The target is a bacterial DUF2283 domain-containing protein.

Target sequence: METAVFKSYENGYYTFLFDNGEDMIFEEVHPRVLKQFDLKIDSSLVGKEFRVSFVEVFDDGDEDFLIYRIESLKPL

Starting nanobody (the binder), numbered sequentially along the chain: QVQLVESGGGSVQAGGSLRLSCAASGSTLSDYTMAWFRQAPGKGREGVAVIRYNPYFRDAVKGRFTISQDNAKNTLYLQMNSLKPEDTAMYYCAATPPQKEMSGSRKRIRIYYWGQGTQVTVSS

Structure prediction before any mutation:
């Protein structure tokens, strides 16, 4: 798990800023996580810090690529 | 350059098991994203399992297949249990190195290396 700040949700993309200074862009979030933290709608989550775990998953539209999916978020 | 060579394919009756191997050469795979894909005749190639941090499986094989890696042997494995006729396909090993984004962001992971495939045939 790594620490990151939730920056934004736009057009299917969830952006988190990680401690190493890199933005990571997630295209999927586990449904359980969205039930707990509605990143698409709840603007109060912008700027909040989380411990983040994620996996690399298949992109159904393009077999040459994998995408990132959030598996868990834990507030700090 | 990474070279990937699959082995362990064959014919088996439904309910059986096979273990596929993917031997890598040309680089050490310890930080690579490793995956298995498959392609049935007349269909597109689809992902089966991928691993770097945690394993991820396509729903159709979840609970029946496991993916593992032996870094000392530079080899990726796919253990396939409870095989079904619909698992019949050419199975491909795939790999990509750790990606570093110069812009300071990461969005997608391009797969750079593919093996030639090993055939798995499951008869009813």
């Amino acid at each position: 798990m790594e620490t990151a700040v939730f920056k934004s949700y736009e057009n299917g993309y969830y952006t988190f800023l990680f401690d190493n200074g890199e933005d990571m862009i997630f295209e999927e979030v586990h449904p359980r996580v969205l039930k707990q933290f509605d990143l698409k709608i709840d603007s109060s989550l912008v700027g909040k810090e989380f411990r983040v775990s994620f996996v690399e998953v298949f992109d159904d539209g393009d077999e040459d690529f994998l995408i990132y999916r959030i598996e868990s978020l834990k507030p700090l | 350059q990474v070279q990937l060579v699959e082995s362990g394919g064959g014919s088996v009756q439904a309910g059986g098991s096979l273990r596929l191997s993917c031997a890598a050469s040309g680089s050490t795979l310890s930080d690579y994203t490793m995956a298995w894909f498959r392609q049935a005749p007349g269909k597109g190639r689809e992902g089966v399992a991928v691993i770097r941090y945690n394993p991820y499986f396509r729903d159709a094989v979840k609970g029946r297949f496991t993916i593992s890696q032996d870094n000392a042997k530079n080899t990726l494995y796919l253990q396939m249990n409870s095989l079904k006729p619909e698992d019949t396909a050419m199975y491909y090993c795939a790999a990509t190195p750790p990606q570093k984004e110069m812009s300071g962001s990461r969005k997608r992971i391009r797969i750079y290396y593919w093996g030639q495939g090993t055939q798995v045939t499951v008869s009813s």

All structures and binding outcomes here were computed, and none was measured in the laboratory.

## Candidate 1

Changing the binder's arginine 52 to tyrosine, glycine 104 to serine and arginine 106 to leucine was predicted to weaken binding. The two arginines had formed salt bridges with target Glu56 and Glu22, respectively, which neutral side chains cannot do. The backbones of Gly104 and Arg106 had also hydrogen-bonded to target Asp23. The variant could not be placed reliably, so the starting design remained the current lead.

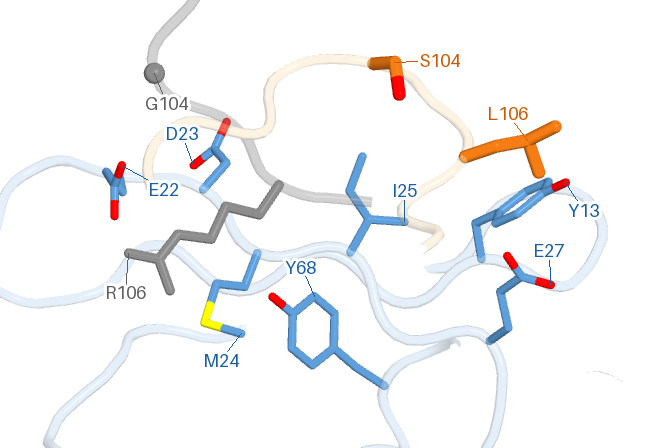
Arginine 106 to leucine and glycine 104 to serine, overlaid on the earlier pose near target Glu22, Asp23 and Ile25, with old side chains gray, new ones orange and target residues blue. Only one of the repeated predictions is pictured each time, with dashes for its possible hydrogen bonds; the text follows the consensus of the predictions, so the two can differ.

## Candidate 2

With lysine 107 to threonine, arginine 108 to histidine and isoleucine 111 to asparagine in CDR3, predicted affinity was lower. Lys107 had rested against target Tyr13 and Ile25, Arg108 had paired with target Glu27 and Asp59, and Ile111 had touched target Asp64 and Leu66. The new binding mode was uncertain, but losing positive charge and a hydrophobic side chain may have contributed.

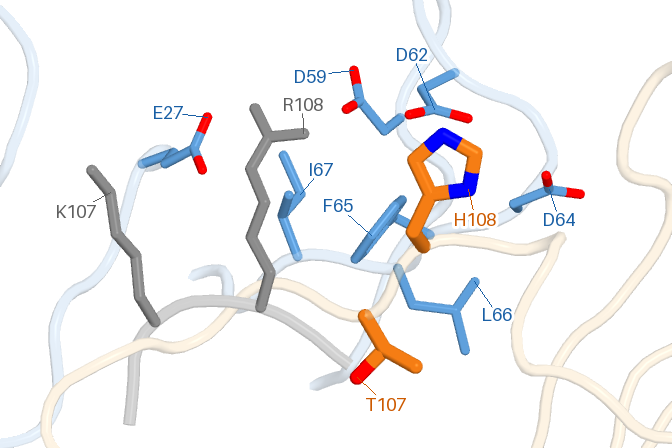
Arginine 108 to histidine and lysine 107 to threonine, overlaid on the earlier pose near target Glu27, Asp59 and Phe65.

## Candidate 3

A variant carrying tyrosine 56 to phenylalanine, arginine 58 to aspartate and isoleucine 111 to threonine was predicted to bind more weakly. In CDR2, Tyr56 had lain against target Val57 and Phe58, while Arg58 had formed a salt bridge with target Asp60. Aspartate could repel that partner, and threonine offers target Leu66 less nonpolar surface. Without a dependable pose, both explanations stayed tentative.

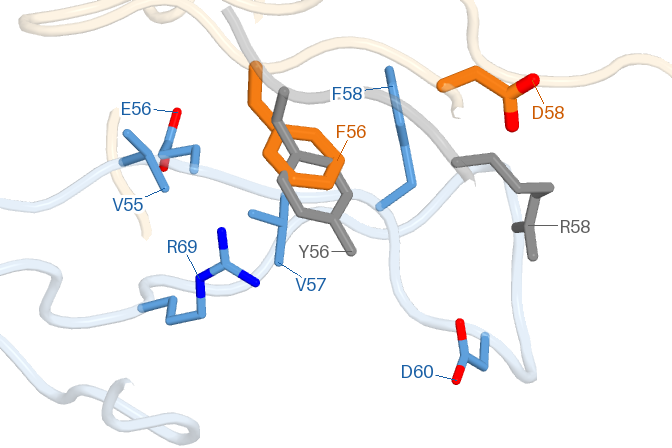
Tyrosine 56 to phenylalanine and arginine 58 to aspartate, with target Val57, Phe58 and Asp60.

## Candidate 4

Tyrosine 53 to serine, serine 105 to threonine and lysine 107 to glycine were together predicted to strengthen binding. Binder position 53 made no lasting contact before or after. Ser105 had touched target Asp23, whereas Thr105, with its extra methyl group, met the hydrophobic target Ile25. Gly107 gave up the lysine's packing and only grazed target Ile25 and Tyr68. Binder Arg108 settled against target Glu27, although binder Thr33 lost its hydrogen bond to target Glu56. Glycine may have eased the loop's fit, but no edit was isolated. All three entered the current lead.

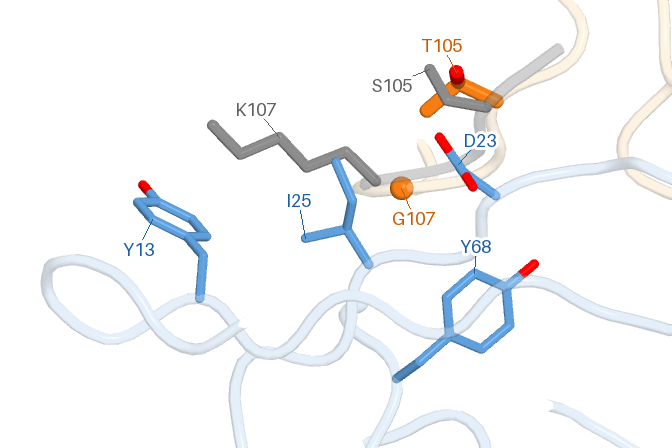
Lysine 107 to glycine and serine 105 to threonine, with target Tyr13, Asp23, Ile25 and Tyr68.

## Candidate 5

Predicted affinity was far lower after glycine 104 to leucine and arginine 110 to threonine. Gly104 had made a backbone hydrogen bond with target Asp23, and Arg110 had lain along target Phe65. Leucine might restrict the loop, and threonine might be too short to cover the ring, but the model found no trustworthy arrangement.

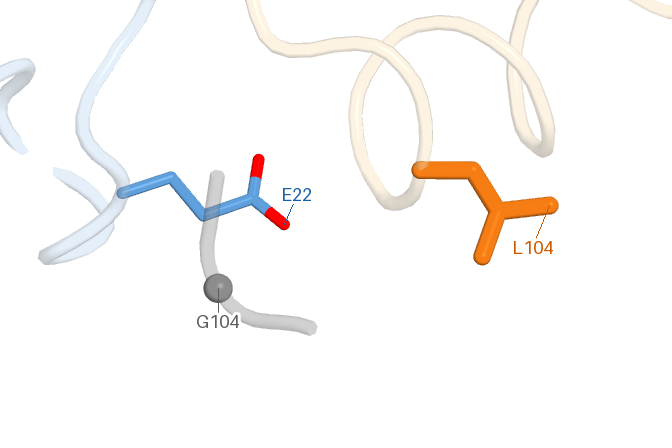
Glycine 104 to leucine, overlaid on the earlier pose near target Glu22.

## Candidate 6

Combining glycine 104 to asparagine with arginine 106 to glutamate was predicted to weaken binding. Both original residues had bonded to the target's backbone around Asp23, and Arg106 had paired with target Glu22. Reversing the charge beside these acids plausibly caused repulsion, though the variant's position was unresolved.

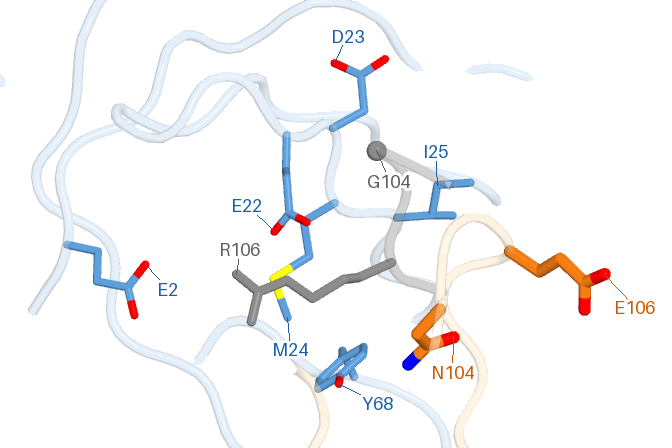
Arginine 106 to glutamate and glycine 104 to asparagine, overlaid on the earlier pose near target Glu22, Asp23 and Met24.

## Candidate 7

With arginine 108 to tyrosine and isoleucine 109 to valine, the nanobody was predicted to bind far more weakly. Arg108 had combined salt bridges to target Glu27 and Asp59 with packing against target Phe65 and Ile67. Ile109 had touched target Glu56, Leu66 and Tyr68. No reliable complex emerged, but tyrosine lacks the charge and valine is a carbon smaller, so both sets of contacts may have suffered.

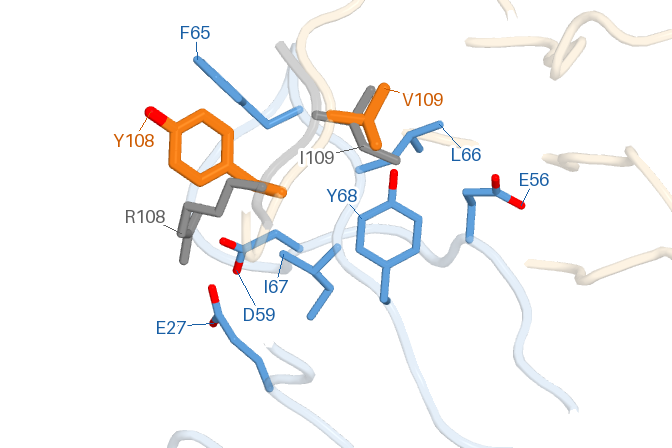
Isoleucine 109 to valine and arginine 108 to tyrosine, overlaid on the earlier pose near target Glu27, Asp59, Leu66 and Tyr68.

## Candidate 8

Arginine 52 to lysine, arginine 106 to asparagine and arginine 110 to valine lowered predicted affinity. Lys52 still touched target Glu56. Asn106, however, lost the salt bridge to target Glu22 and the backbone bonds, merely brushing target Tyr13 and Ile25, while Val110 no longer held target Phe65. Binder Arg58 also parted from target Asp60, and binder Glu46 came near the like-charged target Asp62. These changes apparently outweighed new packing elsewhere.

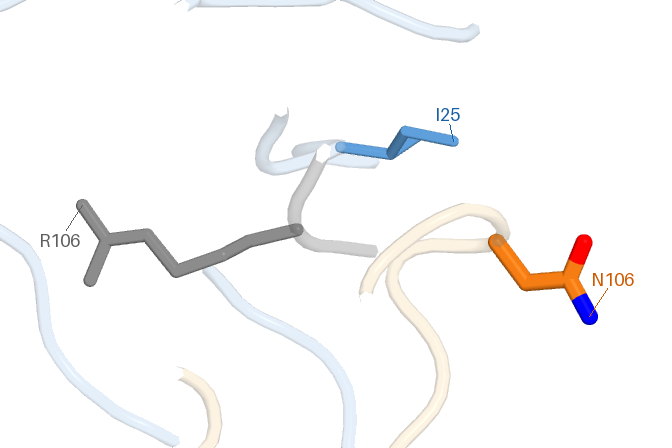
Arginine 106 to asparagine near target Ile25, with the old binder overlaid on the new pose.

## Candidate 9

Weaker binding was predicted for arginine 108 to aspartate with isoleucine 109 to leucine. Asp108 still touched target Phe65, but it lost both salt bridges and put a negative charge beside target Glu27. The binder shifted, and Leu109 kept none of isoleucine's contacts, including the backbone bond to target Leu66. Charge repulsion may have displaced this stretch of CDR3.

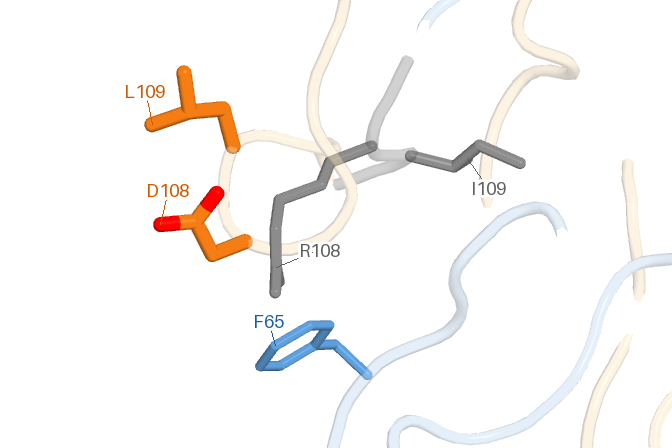
Arginine 108 to aspartate and isoleucine 109 to leucine near target Phe65, with the old binder overlaid on the new pose.

## Candidate 10

After threonine 96 to alanine and serine 103 to glycine, predicted affinity was higher. Neither CDR3 position touched the target consistently before or after, so the contacts did not explain the result. Both edits were carried into the current lead.

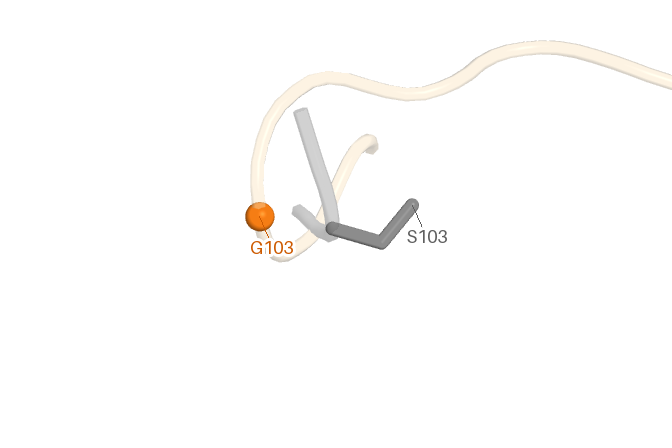
Serine 103 to glycine, with no target residue close enough to be drawn.

## Candidate 11

The variant with arginine 52 to glycine and methionine 102 to serine was predicted to bind more tightly. Arg52 had leaned on target Glu56, which glycine scarcely reached, and position 102 stayed out of steady contact. Binder Thr33 regained its hydrogen bond to target Glu56, while binder Ser53 touched target Phe54 and binder Asn54 bonded to its backbone. Removing the long arginine may have let CDR2 approach this strand. Although binder Thr33, Gly104 and Thr105 lost contacts with target Leu66, Asp23 and Ile25, respectively, the variant became the current lead.

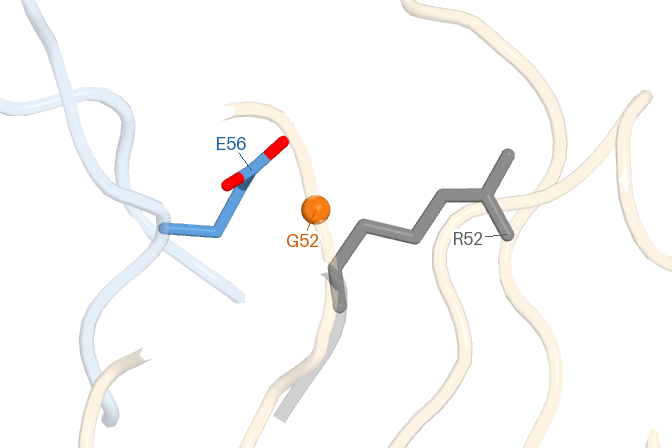
Arginine 52 to glycine, with target Glu56.

## Candidate 12

Glutamine 99 to proline and isoleucine 109 to leucine were predicted to weaken binding. Gln99 had hydrogen-bonded to the backbone of target Ile25 and rested against target Ile25 and Tyr68. Proline, which cannot donate a hydrogen bond, only skimmed that tyrosine. Leu109 preserved isoleucine's contacts, but binder Lys100 lost its salt bridge to target Glu22. New contacts from binder Gly104 and Thr105 apparently did not compensate.

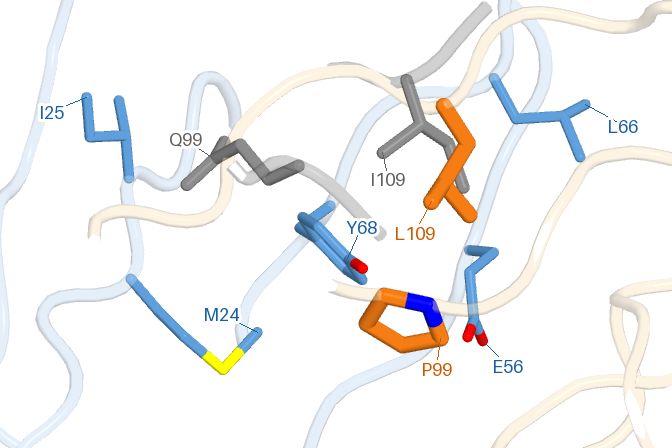
Isoleucine 109 to leucine and glutamine 99 to proline, with target Ile25, Leu66 and Tyr68.

## Candidate 13

Pairing isoleucine 109 to leucine with arginine 110 to proline gave a lower predicted affinity. Leu109 kept target Leu66 and Tyr68 and added target Glu56, while Pro110 still met target Phe65. Farther away, binder Ser53 and Asn54 lost target Phe54, and binder Tyr56 lost target Val55. Other contacts formed, so the loosening of CDR2 was only a possible cause.

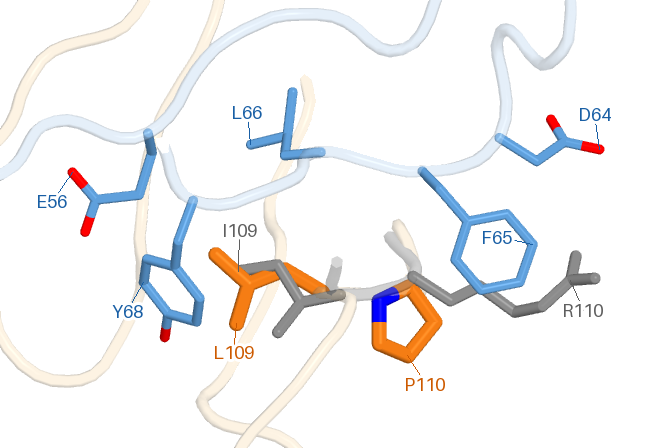
Isoleucine 109 to leucine and arginine 110 to proline, with target Glu56, Phe65, Leu66 and Tyr68.

## Candidate 14

With glycine 104 to threonine and isoleucine 109 to leucine, binding was predicted to be weaker. Position 104 had no persistent contact in either form. Leu109 retained its backbone bond to target Leu66 and its contact with target Tyr68, but stopped packing against the former. Binder Gln99 also let go of target Ile25, suggesting a poorer fit for CDR3.

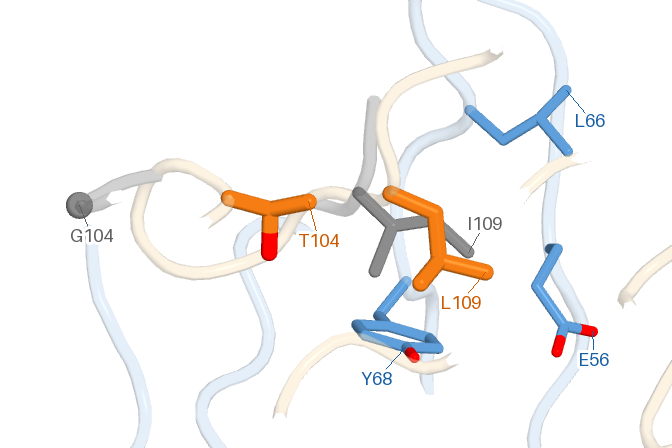
Isoleucine 109 to leucine and glycine 104 to threonine, with target Glu56, Leu66 and Tyr68.

## Candidate 15

Glutamate 101 to glycine, isoleucine 109 to leucine and arginine 110 to proline together reduced predicted affinity. Gly101 made a backbone hydrogen bond to target Glu22, where the glutamate had no regular partner. Leu109 and Pro110 maintained the contacts with target Phe65, Leu66 and Tyr68. However, binder Thr33 and Gln99 lost their hydrogen bonds to target Glu56 and Ile25, which may have outweighed the gains.

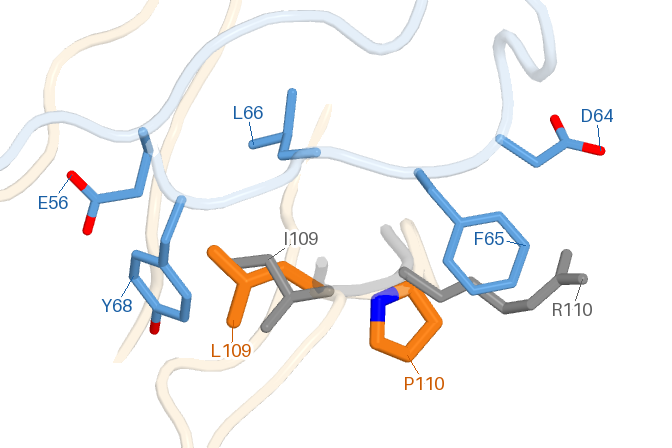
Isoleucine 109 to leucine and arginine 110 to proline, with target Asp64, Phe65, Leu66 and Tyr68.

## Candidate 16

A variant with aspartate 31 to threonine, isoleucine 109 to leucine and arginine 110 to proline was predicted to bind more weakly. Position 31, in CDR1, never engaged the target steadily, and the edited CDR3 residues kept their partners. Despite some new packing, binder Thr33 lost its bond to target Glu56, and binder Ser53 and Asn54 left target Phe54. Leu109 had appeared only in variants with lower predicted affinity, which suggested a preference for isoleucine, although it was never tested alone.

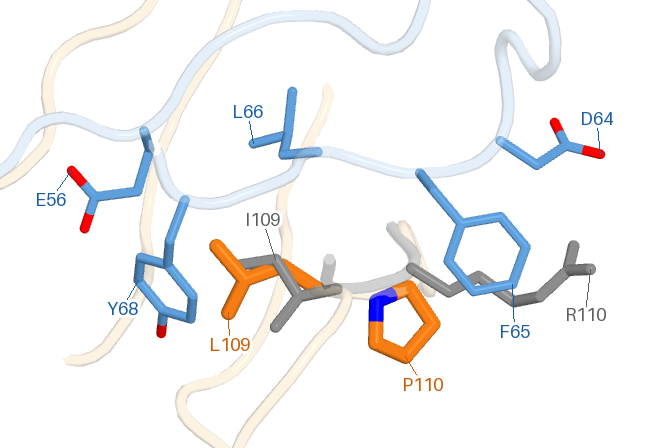
Isoleucine 109 to leucine and arginine 110 to proline, with target Glu56, Asp64, Phe65 and Leu66.

## The resulting design

Candidate 11 was the best overall, with a confidently modelled interface and a far higher predicted affinity than the start. It carried Gly52, Ser53, Ala96, Ser102, Gly103, Thr105 and Gly107.

Final sequence: QVQLVESGGGSVQAGGSLRLSCAASGSTLSDYTMAWFRQAPGKGREGVAVIGSNPYFRDAVKGRFTISQDNAKNTLYLQMNSLKPEDTAMYYCAAAPPQKESGGTRGRIRIYYWGQGTQVTVSS

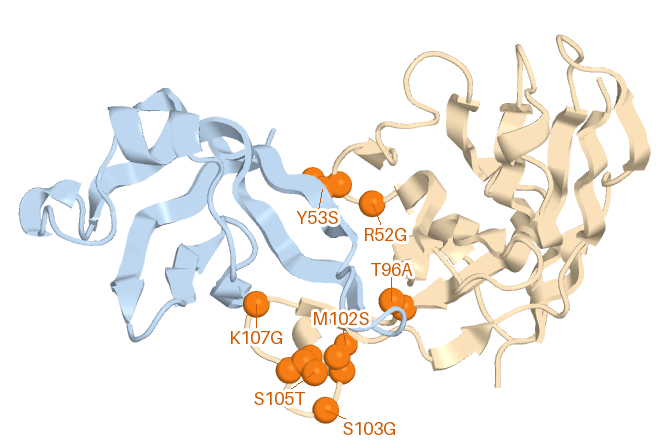
The whole final complex, with the target pale blue, the binder pale orange and side chains that differ from the start as orange spheres.

## What this target wants

The predictions favored a CDR3 running along the target's strand, with binder Gly107, Ile109 and Ile111 bonding backbone to backbone with target Tyr68, Leu66 and Asp64. The isoleucines supplied hydrophobic cover for target Leu66 and Tyr68. Arginines at binder positions 106, 108 and 110 offered long side chains to lie against target Tyr13, Ile25, Phe65 and Ile67, and binder Phe37, Val50 and Tyr56 gathered around target Phe58.

Positive charge suited the surrounding acids: binder Arg108 paired with target Glu27 and Asp59, Lys100 with target Glu22, Arg58 with target Asp60, and framework Arg45 with target Glu63. Polar side chains at binder Thr33, Asn54 and Gln99 added hydrogen bonds. Small residues were favored at binder positions 52, 53, 96, 102, 103 and 107, even though two of those edits removed a positive charge.

The predictions argued against acids at binder positions 58, 106 and 108, proline at 99 or 110, and replacing Gly104, Ile109 or Ile111. Because every candidate combined edits, these preferences were inferred from groups of changes and were not established for any single position.